The surface of the target that the binder covers is a largely nonpolar patch with a positive charge at its edge. On the target's helices, L39, H40, M42 and M43 line one side, with R12 nearby. Loop residues P8, R46, V47, L48, S49, T50, G63 and R64 and strand residue L62 form the rest. The target is a thioredoxin-like fold domain-containing protein from Bacteria, possibly one domain of a longer chain.

Target sequence: MKIQVLGPGCARCKQLTANAQKAVMELDLDATVEKVEDLHEMMKYRVLSTPALVVDGTVKSLGRVLTPEAIKDLLRA

The binder is a minibinder of 71 residues, and it is the first current lead.

Starting binder sequence: GGPGYLDQEKYSEESRDRILEMMERILNNVERADELIEEFRRVWRENFPDASEAVLEHHVRMLEDAVERLR

The predicted pose of the binder on its target:
């Protein structure tokens, strides 16, 4: 499982990244959490709202800092 | 709340695509970036009339930073 956080590295992007790392750890998932901060790379996902959460190439959340619990629920689905 | 949020579901896929095409045009024509960014502001406002100016400026700053790295 590959989890990507899209955004320019602002405080909201950093918090979403930390929350995703916590969710992965608490579910004991074999997953990676990567940051995508390059604008040209972010544009490939066709998103205009940051931070964005992408799971295995699918955009799951736009412009929100999901809690670790919300991310866990999303990853269990 | 942060200035990076645009409710993309509220606007058409065509509006999103138009904006993304302008952004790519800017990144491919860095020598004209100042001119093209002014056009981008106009196109943005026409396509996202309910979005705050802070969201537009956030995207402009991302474009300006990316253009500087490409020079």
């Amino acid at each position: 499982m590959k989890i990507q956080v899209l955004g320019p590295g602002c405080a909201r992007c950093k918090q979403l990244t930390a929350n995703a790392q916590k969710a992965v750890m608490e579910l004991d998932l074999d997953a990676t959490v990567e940051k995508v901060e390059d604008l040209h790379e972010m544009m490939k996902y066709r998103v205009l709202s940051t931070p964005a959460l992408v799971v295995d190439g699918t955009v799951k959340s736009l412009g929100r800092v999901l809690t670790p619990e919300a991310i866990k629920d999303l990853l269990r689905a | 709340g942060g200035p990076g949020y645009l409710d993309q579901e509220k606007y058409s896929e065509e509006s999103r695509d138009r904006i993304l095409e302008m952004m790519e045009r800017i990144l491919n024509n860095v020598e004209r970036a100042d001119e093209l960014i002014e056009e981008f502001r106009r196109v943005w406002r026409e396509n996202f009339p309910d979005a705050s100016e802070a969201v537009l400026e956030h995207h402009v700053r991302m474009l300006e930073d990316a253009v500087e790295r490409l020079r």

In the starting model, the binder's N-terminal loop runs along the target's 46–50 loop: G4 pairs backbone to backbone with T50, L6 covers L48 while its backbone hydrogen-bonds to S49, and the Q8 side chain hydrogen-bonds to the backbone of L48 and S49. From the binder's helix 1, D17 forms a salt bridge with the target's R46, I19 and L20 cover L48, and M23 and L27 reach M43. From helix 3, H59 meets L48, while M62, L63 and A66 lie against L39. Every structure and every binding effect reported here is a computer prediction, not a laboratory measurement.

## Round 1: L63→F

The mutation L63→F, on the binder's helix 3, is predicted to impair binding, so the starting design remains the current lead. In the lead, L63 sits against the target's L39. With F63 the model settles on no reliable placement, so no new contacts can be read. The larger aromatic ring may be too bulky for this spot.

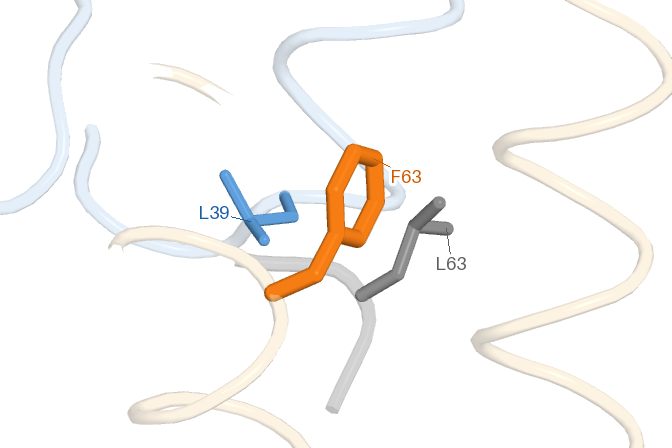
Close-up of L63→F, with the old side chain in gray, the new one in orange and the target's L39 in blue. These views use one predicted model apiece and draw its polar contacts as dashes; only those that persist from model to model count as bonds in the text.

## Round 2: G4→E and Q8→T

Two mutations in the binder's N-terminal loop, G4→E and Q8→T, have a predicted effect close to neutral, and the current lead is kept. G4 loses its backbone hydrogen bond with the target's T50. Q8 gives up its contacts with V47 and L48 and its hydrogen bonds to the backbone of L48 and S49; T8 only grazes S49 and L62. A new backbone hydrogen bond from the binder's P3 to the target's R12 may offset part of this loss.

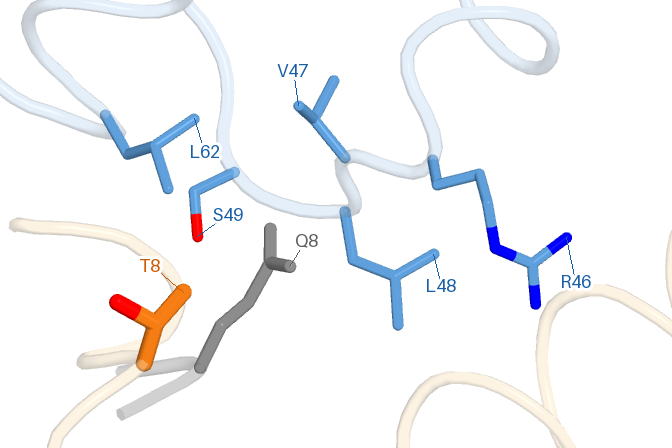
Close-up of Q8→T beside the target's R46, V47, L48, S49 and L62.

## Round 3: M23→L and L27→D

On the binder's helix 1, M23→L and L27→D together score far below the current lead in the prediction, and neither is carried forward. M23 normally lies against the target's L39 and M43, and L27 against M43. The variant has no dependable modelled placement. A likely reason is that D27 puts a charge where a nonpolar side chain had faced M43, though the pair cannot be separated.

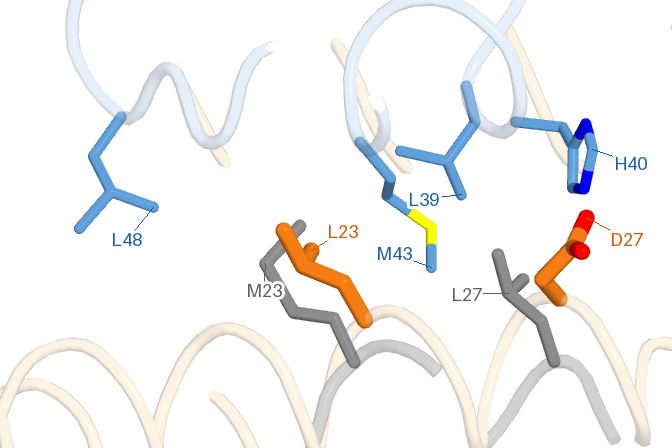
Close-up of M23→L and L27→D, with the target's L39, H40, M43 and L48.

## Round 4: M23→F and L27→D

This round pairs M23→F with the same L27→D. The combination is expected to reduce affinity, by a clear margin, and the current lead stands. The same contacts with the target's L39 and M43 are at stake, and again the model commits to no placement. The shared charge at position 27 is a plausible cause, but F23 is not tested alone.

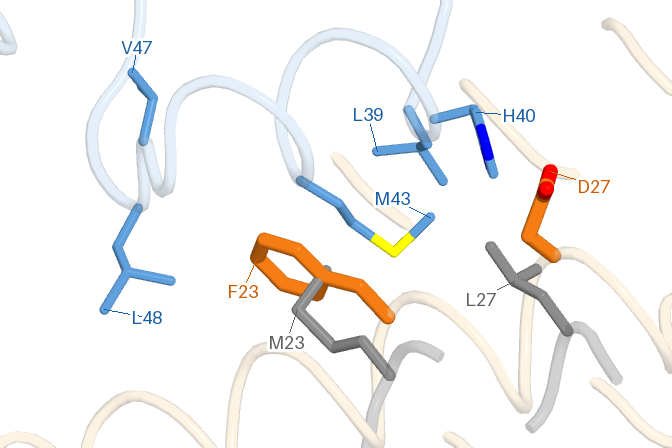
Close-up of M23→F and L27→D, with the target's L39, H40, M43, V47 and L48.

## Round 5: L20→F and H58→Q

With L20→F on helix 1 and H58→Q on helix 3, the binder is predicted to improve binding, and both mutations enter the current lead. L20 covers the target's R46 and L48; F20 keeps both and adds M43. H58 only skims P8 and T50, whereas Q58 hydrogen-bonds to T50. Meanwhile Q8 loses V47, and R16 loses its contacts with R46 and L48. The broader aromatic side chain probably suits the nonpolar surface, but the gain cannot be assigned to either mutation.

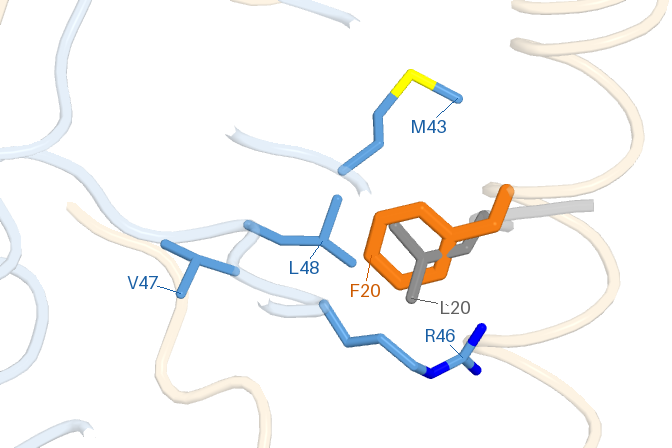
Close-up of L20→F beside the target's M43, R46, V47 and L48.

## Round 6: L6→V and E13→Q

L6→V in the N-terminal loop and E13→Q on helix 1 are together expected to reduce affinity strongly; the current lead is unchanged. V6 keeps the backbone hydrogen bond to the target's S49 but loses L6's contact with L48. Residue 13 grazes R46 before and after. New contacts from Y5 to S49, R16 to L48 and F20 to V47 do not compensate. The smaller V6 side chain may leave L48 less covered, although E13→Q could contribute.

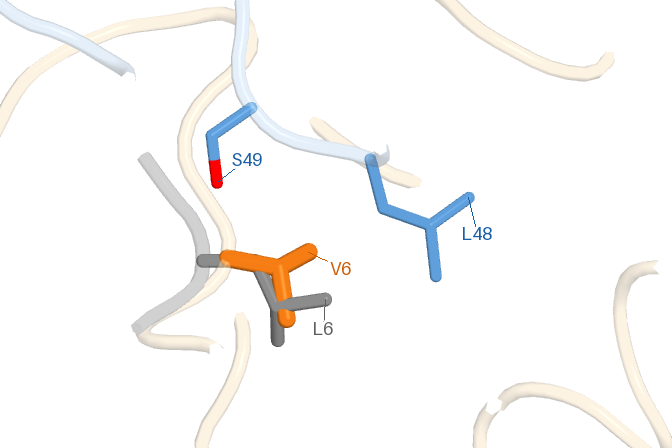
Close-up of L6→V beside the target's L48 and S49.

## Round 7: L6→A

Here L6→A is the only mutation, and its predicted effect is strongly negative, so L6 stays in the current lead. A6 loses both the contact with the target's L48 and the backbone hydrogen bond to S49, and just brushes L62. Q8 also loses hydrogen bonds to the backbone of R46 and L48, and E24 loses one to H40; R16 gains contact with L48. Alanine is probably too small to cover this nonpolar site.

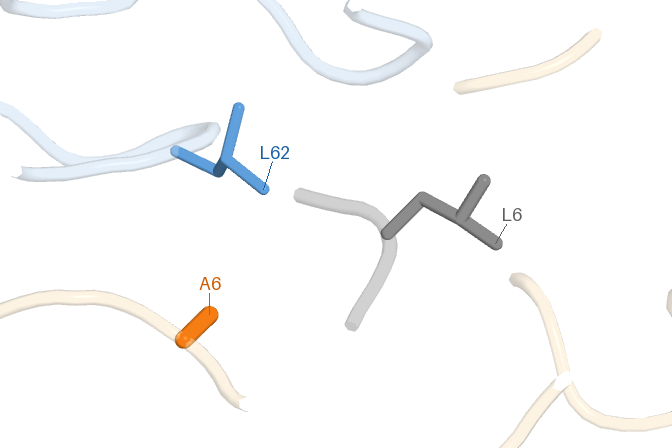
Close-up of L6→A, the old binder laid onto the new pose, with the target's L62.

## Round 8: H59→L

Replacing the helix 3 histidine, H59→L, leaves predicted binding about level with the current lead, which is retained. H59 lies against the target's L48 and hydrogen-bonds to its backbone; L59 makes only slight contact with M42 and L48. E24 also loses its hydrogen bond to H40. New contacts from L27 to M43, Q58 to P8 and M62 to M42 may balance the losses.

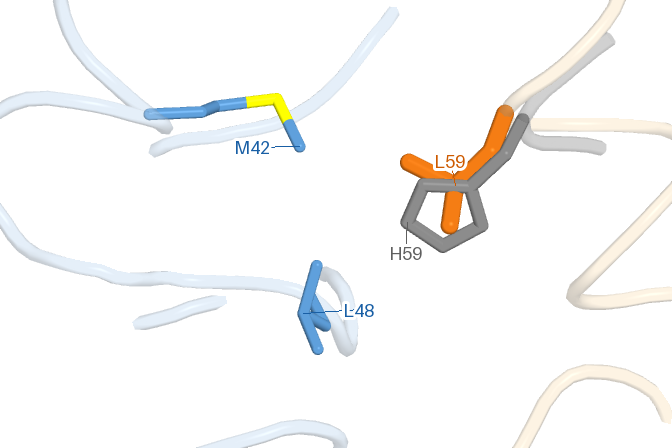
Close-up of H59→L beside the target's M42 and L48.

## Round 9: M22→S and E64→R

The mutations M22→S on helix 1 and E64→R on helix 3 form a design that scores above the current lead in the prediction and replaces it. Neither position has a steady contact with the target, before or after. Elsewhere, Q8 gains a hydrogen bond to S49 and E9 a contact with L62, while E24 loses its hydrogen bond to H40 and Q58 its own to T50. These mixed shifts do not explain the gain, nor show which mutation matters.

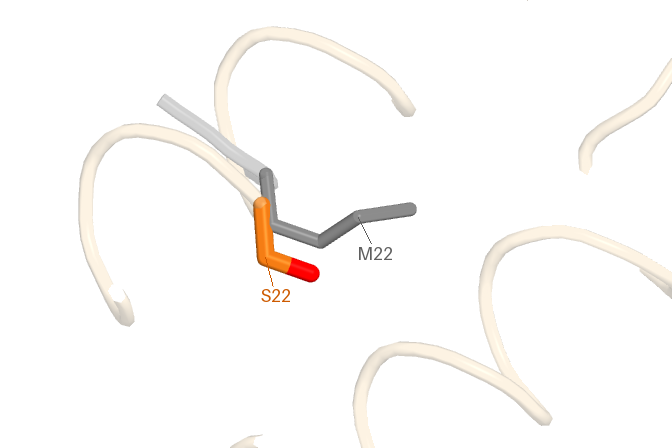
Close-up of M22→S, where no target residue is close enough to be drawn.

## Round 10: L6→F

L6→F, alone in the N-terminal loop, is predicted to improve binding, and F6 joins the current lead. L6 covers the target's L48 and hydrogen-bonds through its backbone to S49. F6 keeps both interactions and also lies against S49, while Q8 loses a hydrogen bond to S49. The larger aromatic side chain probably covers more of the nonpolar surface around L48.

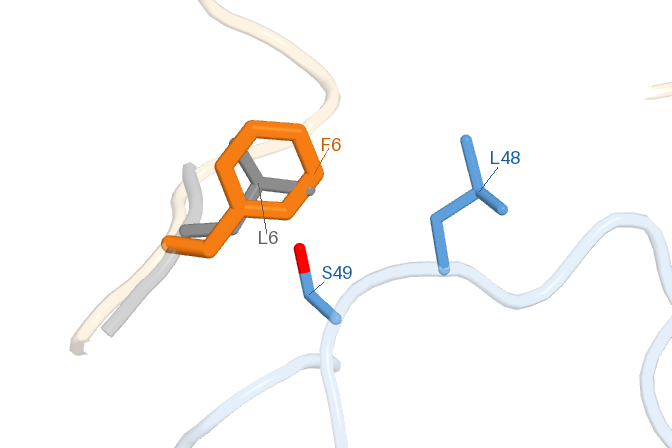
Close-up of L6→F beside the target's L48 and S49.

## Round 11: L27→W

On helix 1, L27→W is predicted to impair binding severely, and the current lead keeps L27. L27 touches the target's H40 and M43; W27 touches both and L39 as well. The contacts therefore do not explain the drop. Tryptophan's bulk may carry a cost that the contacts do not show.

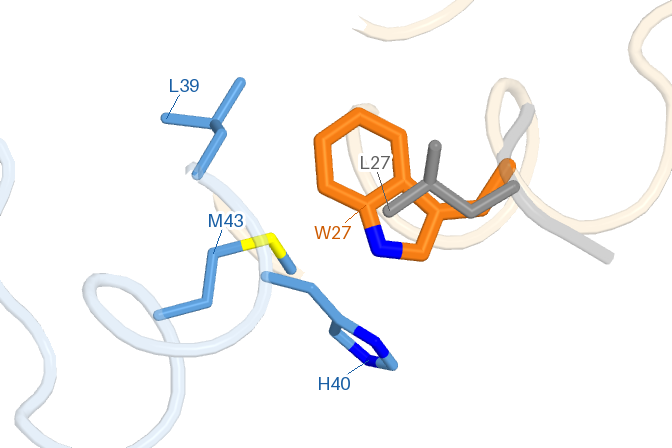
Close-up of L27→W beside the target's L39, H40 and M43.

## Round 12: F48→Y and Q58→R

F48→Y, in a binder loop, and Q58→R, on helix 3, together score far below the current lead in the prediction and are not kept. Y48 still lies against the target's L48, as F48 does. Q58 lightly touches P8 and T50, and R58 only P8. Such small changes do not account for so large a loss, and the two mutations cannot be told apart.

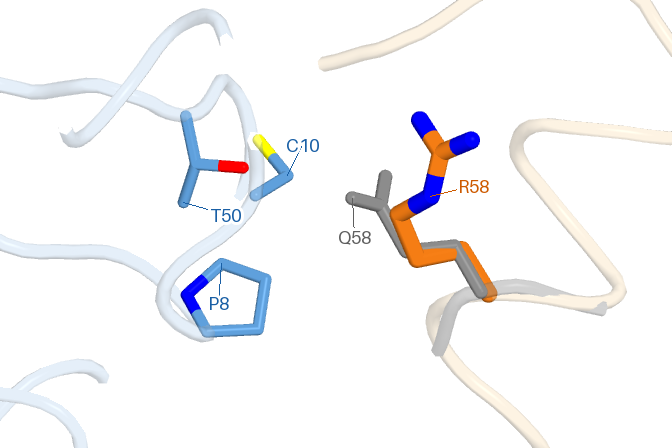
Close-up of Q58→R beside the target's P8, C10 and T50.

## Round 13: Q8→K and L63→F

Q8→K in the N-terminal loop and L63→F on helix 3 have a strongly negative predicted effect as a pair, so the current lead holds. In it, Q8 hydrogen-bonds to the backbone of the target's R46, L48 and S49 and touches L48, S49 and L62, while L63 meets L39. The variant yields no trustworthy placement. K8 may bring unwelcome positive charge near R46, but F63, already unfavorable alone in the starting design, may share the blame.

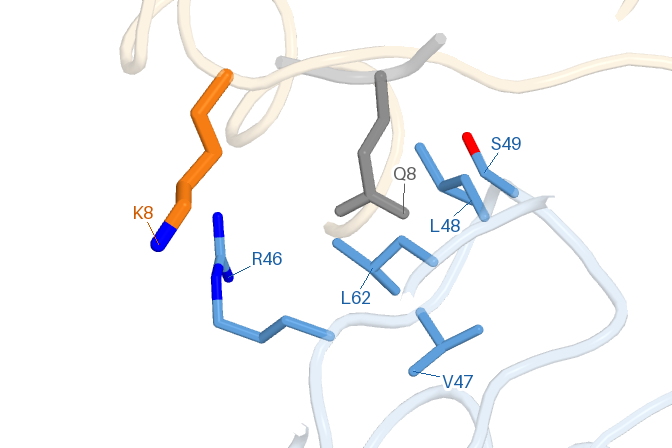
Close-up of Q8→K, laid onto the earlier design's pose, with the target's R46, V47, L48, S49 and L62.

## Round 14: L63→I

The change L63→I on helix 3 makes almost no difference to predicted binding, and the current lead stays as it is. I63 lies against the target's L39 just as L63 does, although M23 loses its own contact with L39. The two side chains are similar in size and both nonpolar, which probably explains the tie.

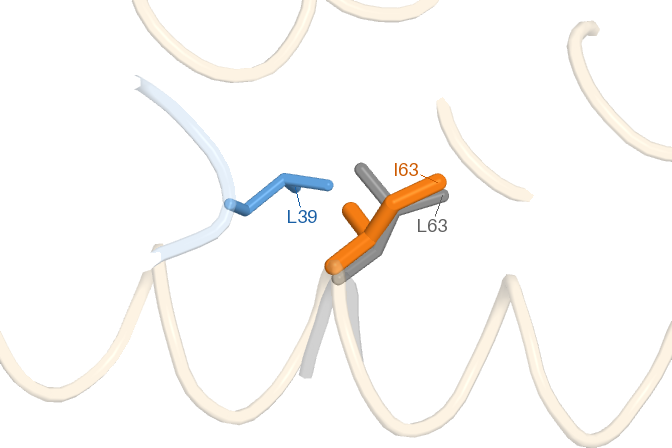
Close-up of L63→I beside the target's L39.

## Round 15: Q8→R and E24→D

Q8→R in the N-terminal loop and E24→D on helix 1 are together expected to reduce affinity by a large margin; neither is adopted. Q8's hydrogen bonds to the target's 46–49 backbone are at stake, as is E24's contact with M43, and the modelled placement is too uncertain to show what replaces them. Positive charge near R46 is again a possible cause, with the share of D24 unknown.

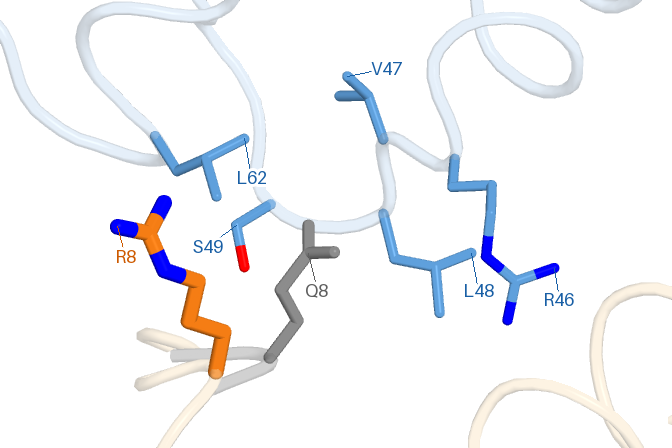
Close-up of Q8→R, laid onto the earlier design's pose, with the target's R46, V47, L48, S49 and L62.

## Round 16: F6→L and Q58→H

F6→L and Q58→H return two positions to their starting residues, and the pair is predicted to impair binding greatly, so F6 and Q58 remain. L6 still covers the target's L48 and keeps the backbone hydrogen bond to S49, but loses F6's contact with S49. H58 skims P8 and T50, as Q58 does. Q8 loses its backbone hydrogen bond to S49, while L27 gains L39. The smaller side chain at position 6 probably contributes, though the pair is not separated.

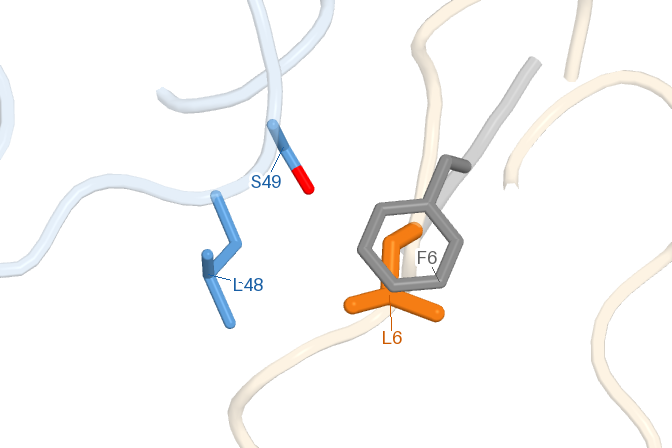
Close-up of F6→L beside the target's L48 and S49.

## The final lead

The best design overall is the lead set in round 10. It carries L6→F, L20→F, M22→S, H58→Q and E64→R, and its predicted binding is far better than that of the starting design.

Final binder sequence: GGPGYFDQEKYSEESRDRIFESMERILNNVERADELIEEFRRVWRENFPDASEAVLEQHVRMLRDAVERLR

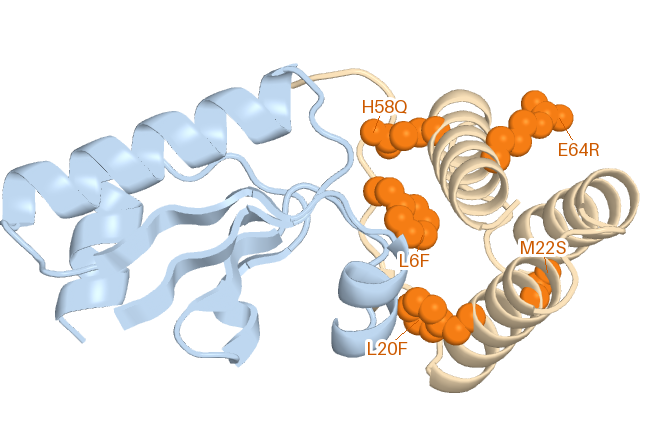
The whole final complex, with the target in pale blue, the binder in pale orange and the side chains that differ from the start as orange spheres.

## What this target wants from a binder

The predictions favor a large nonpolar side chain at binder position 6, against the target's L48: phenylalanine does better than leucine, and alanine does much worse. An aromatic residue at position 20, reaching M43, R46 and L48, looks useful, though it was tested only alongside H58→Q. Position 8 favors a neutral polar residue. Glutamine makes the richest contacts with the 46–49 loop, threonine is tolerated in the starting design, and lysine and arginine appear only in poor pairs.

Facing L39, position 63 favors leucine or isoleucine over phenylalanine. At position 27, leucine against H40 and M43 is the safe choice: tryptophan is predicted to be much worse, and aspartate appears only in losing pairs. Position 59 is more forgiving, since histidine and leucine come out about equal. In the final model, the binder's E13 and D17 both form salt bridges with R46, so acidic residues there fit the local charge, although D17 was never varied and E13 only alongside L6→V. Finally, M22→S and E64→R show that predicted gains can come from positions without steady target contact, for reasons the contacts leave open.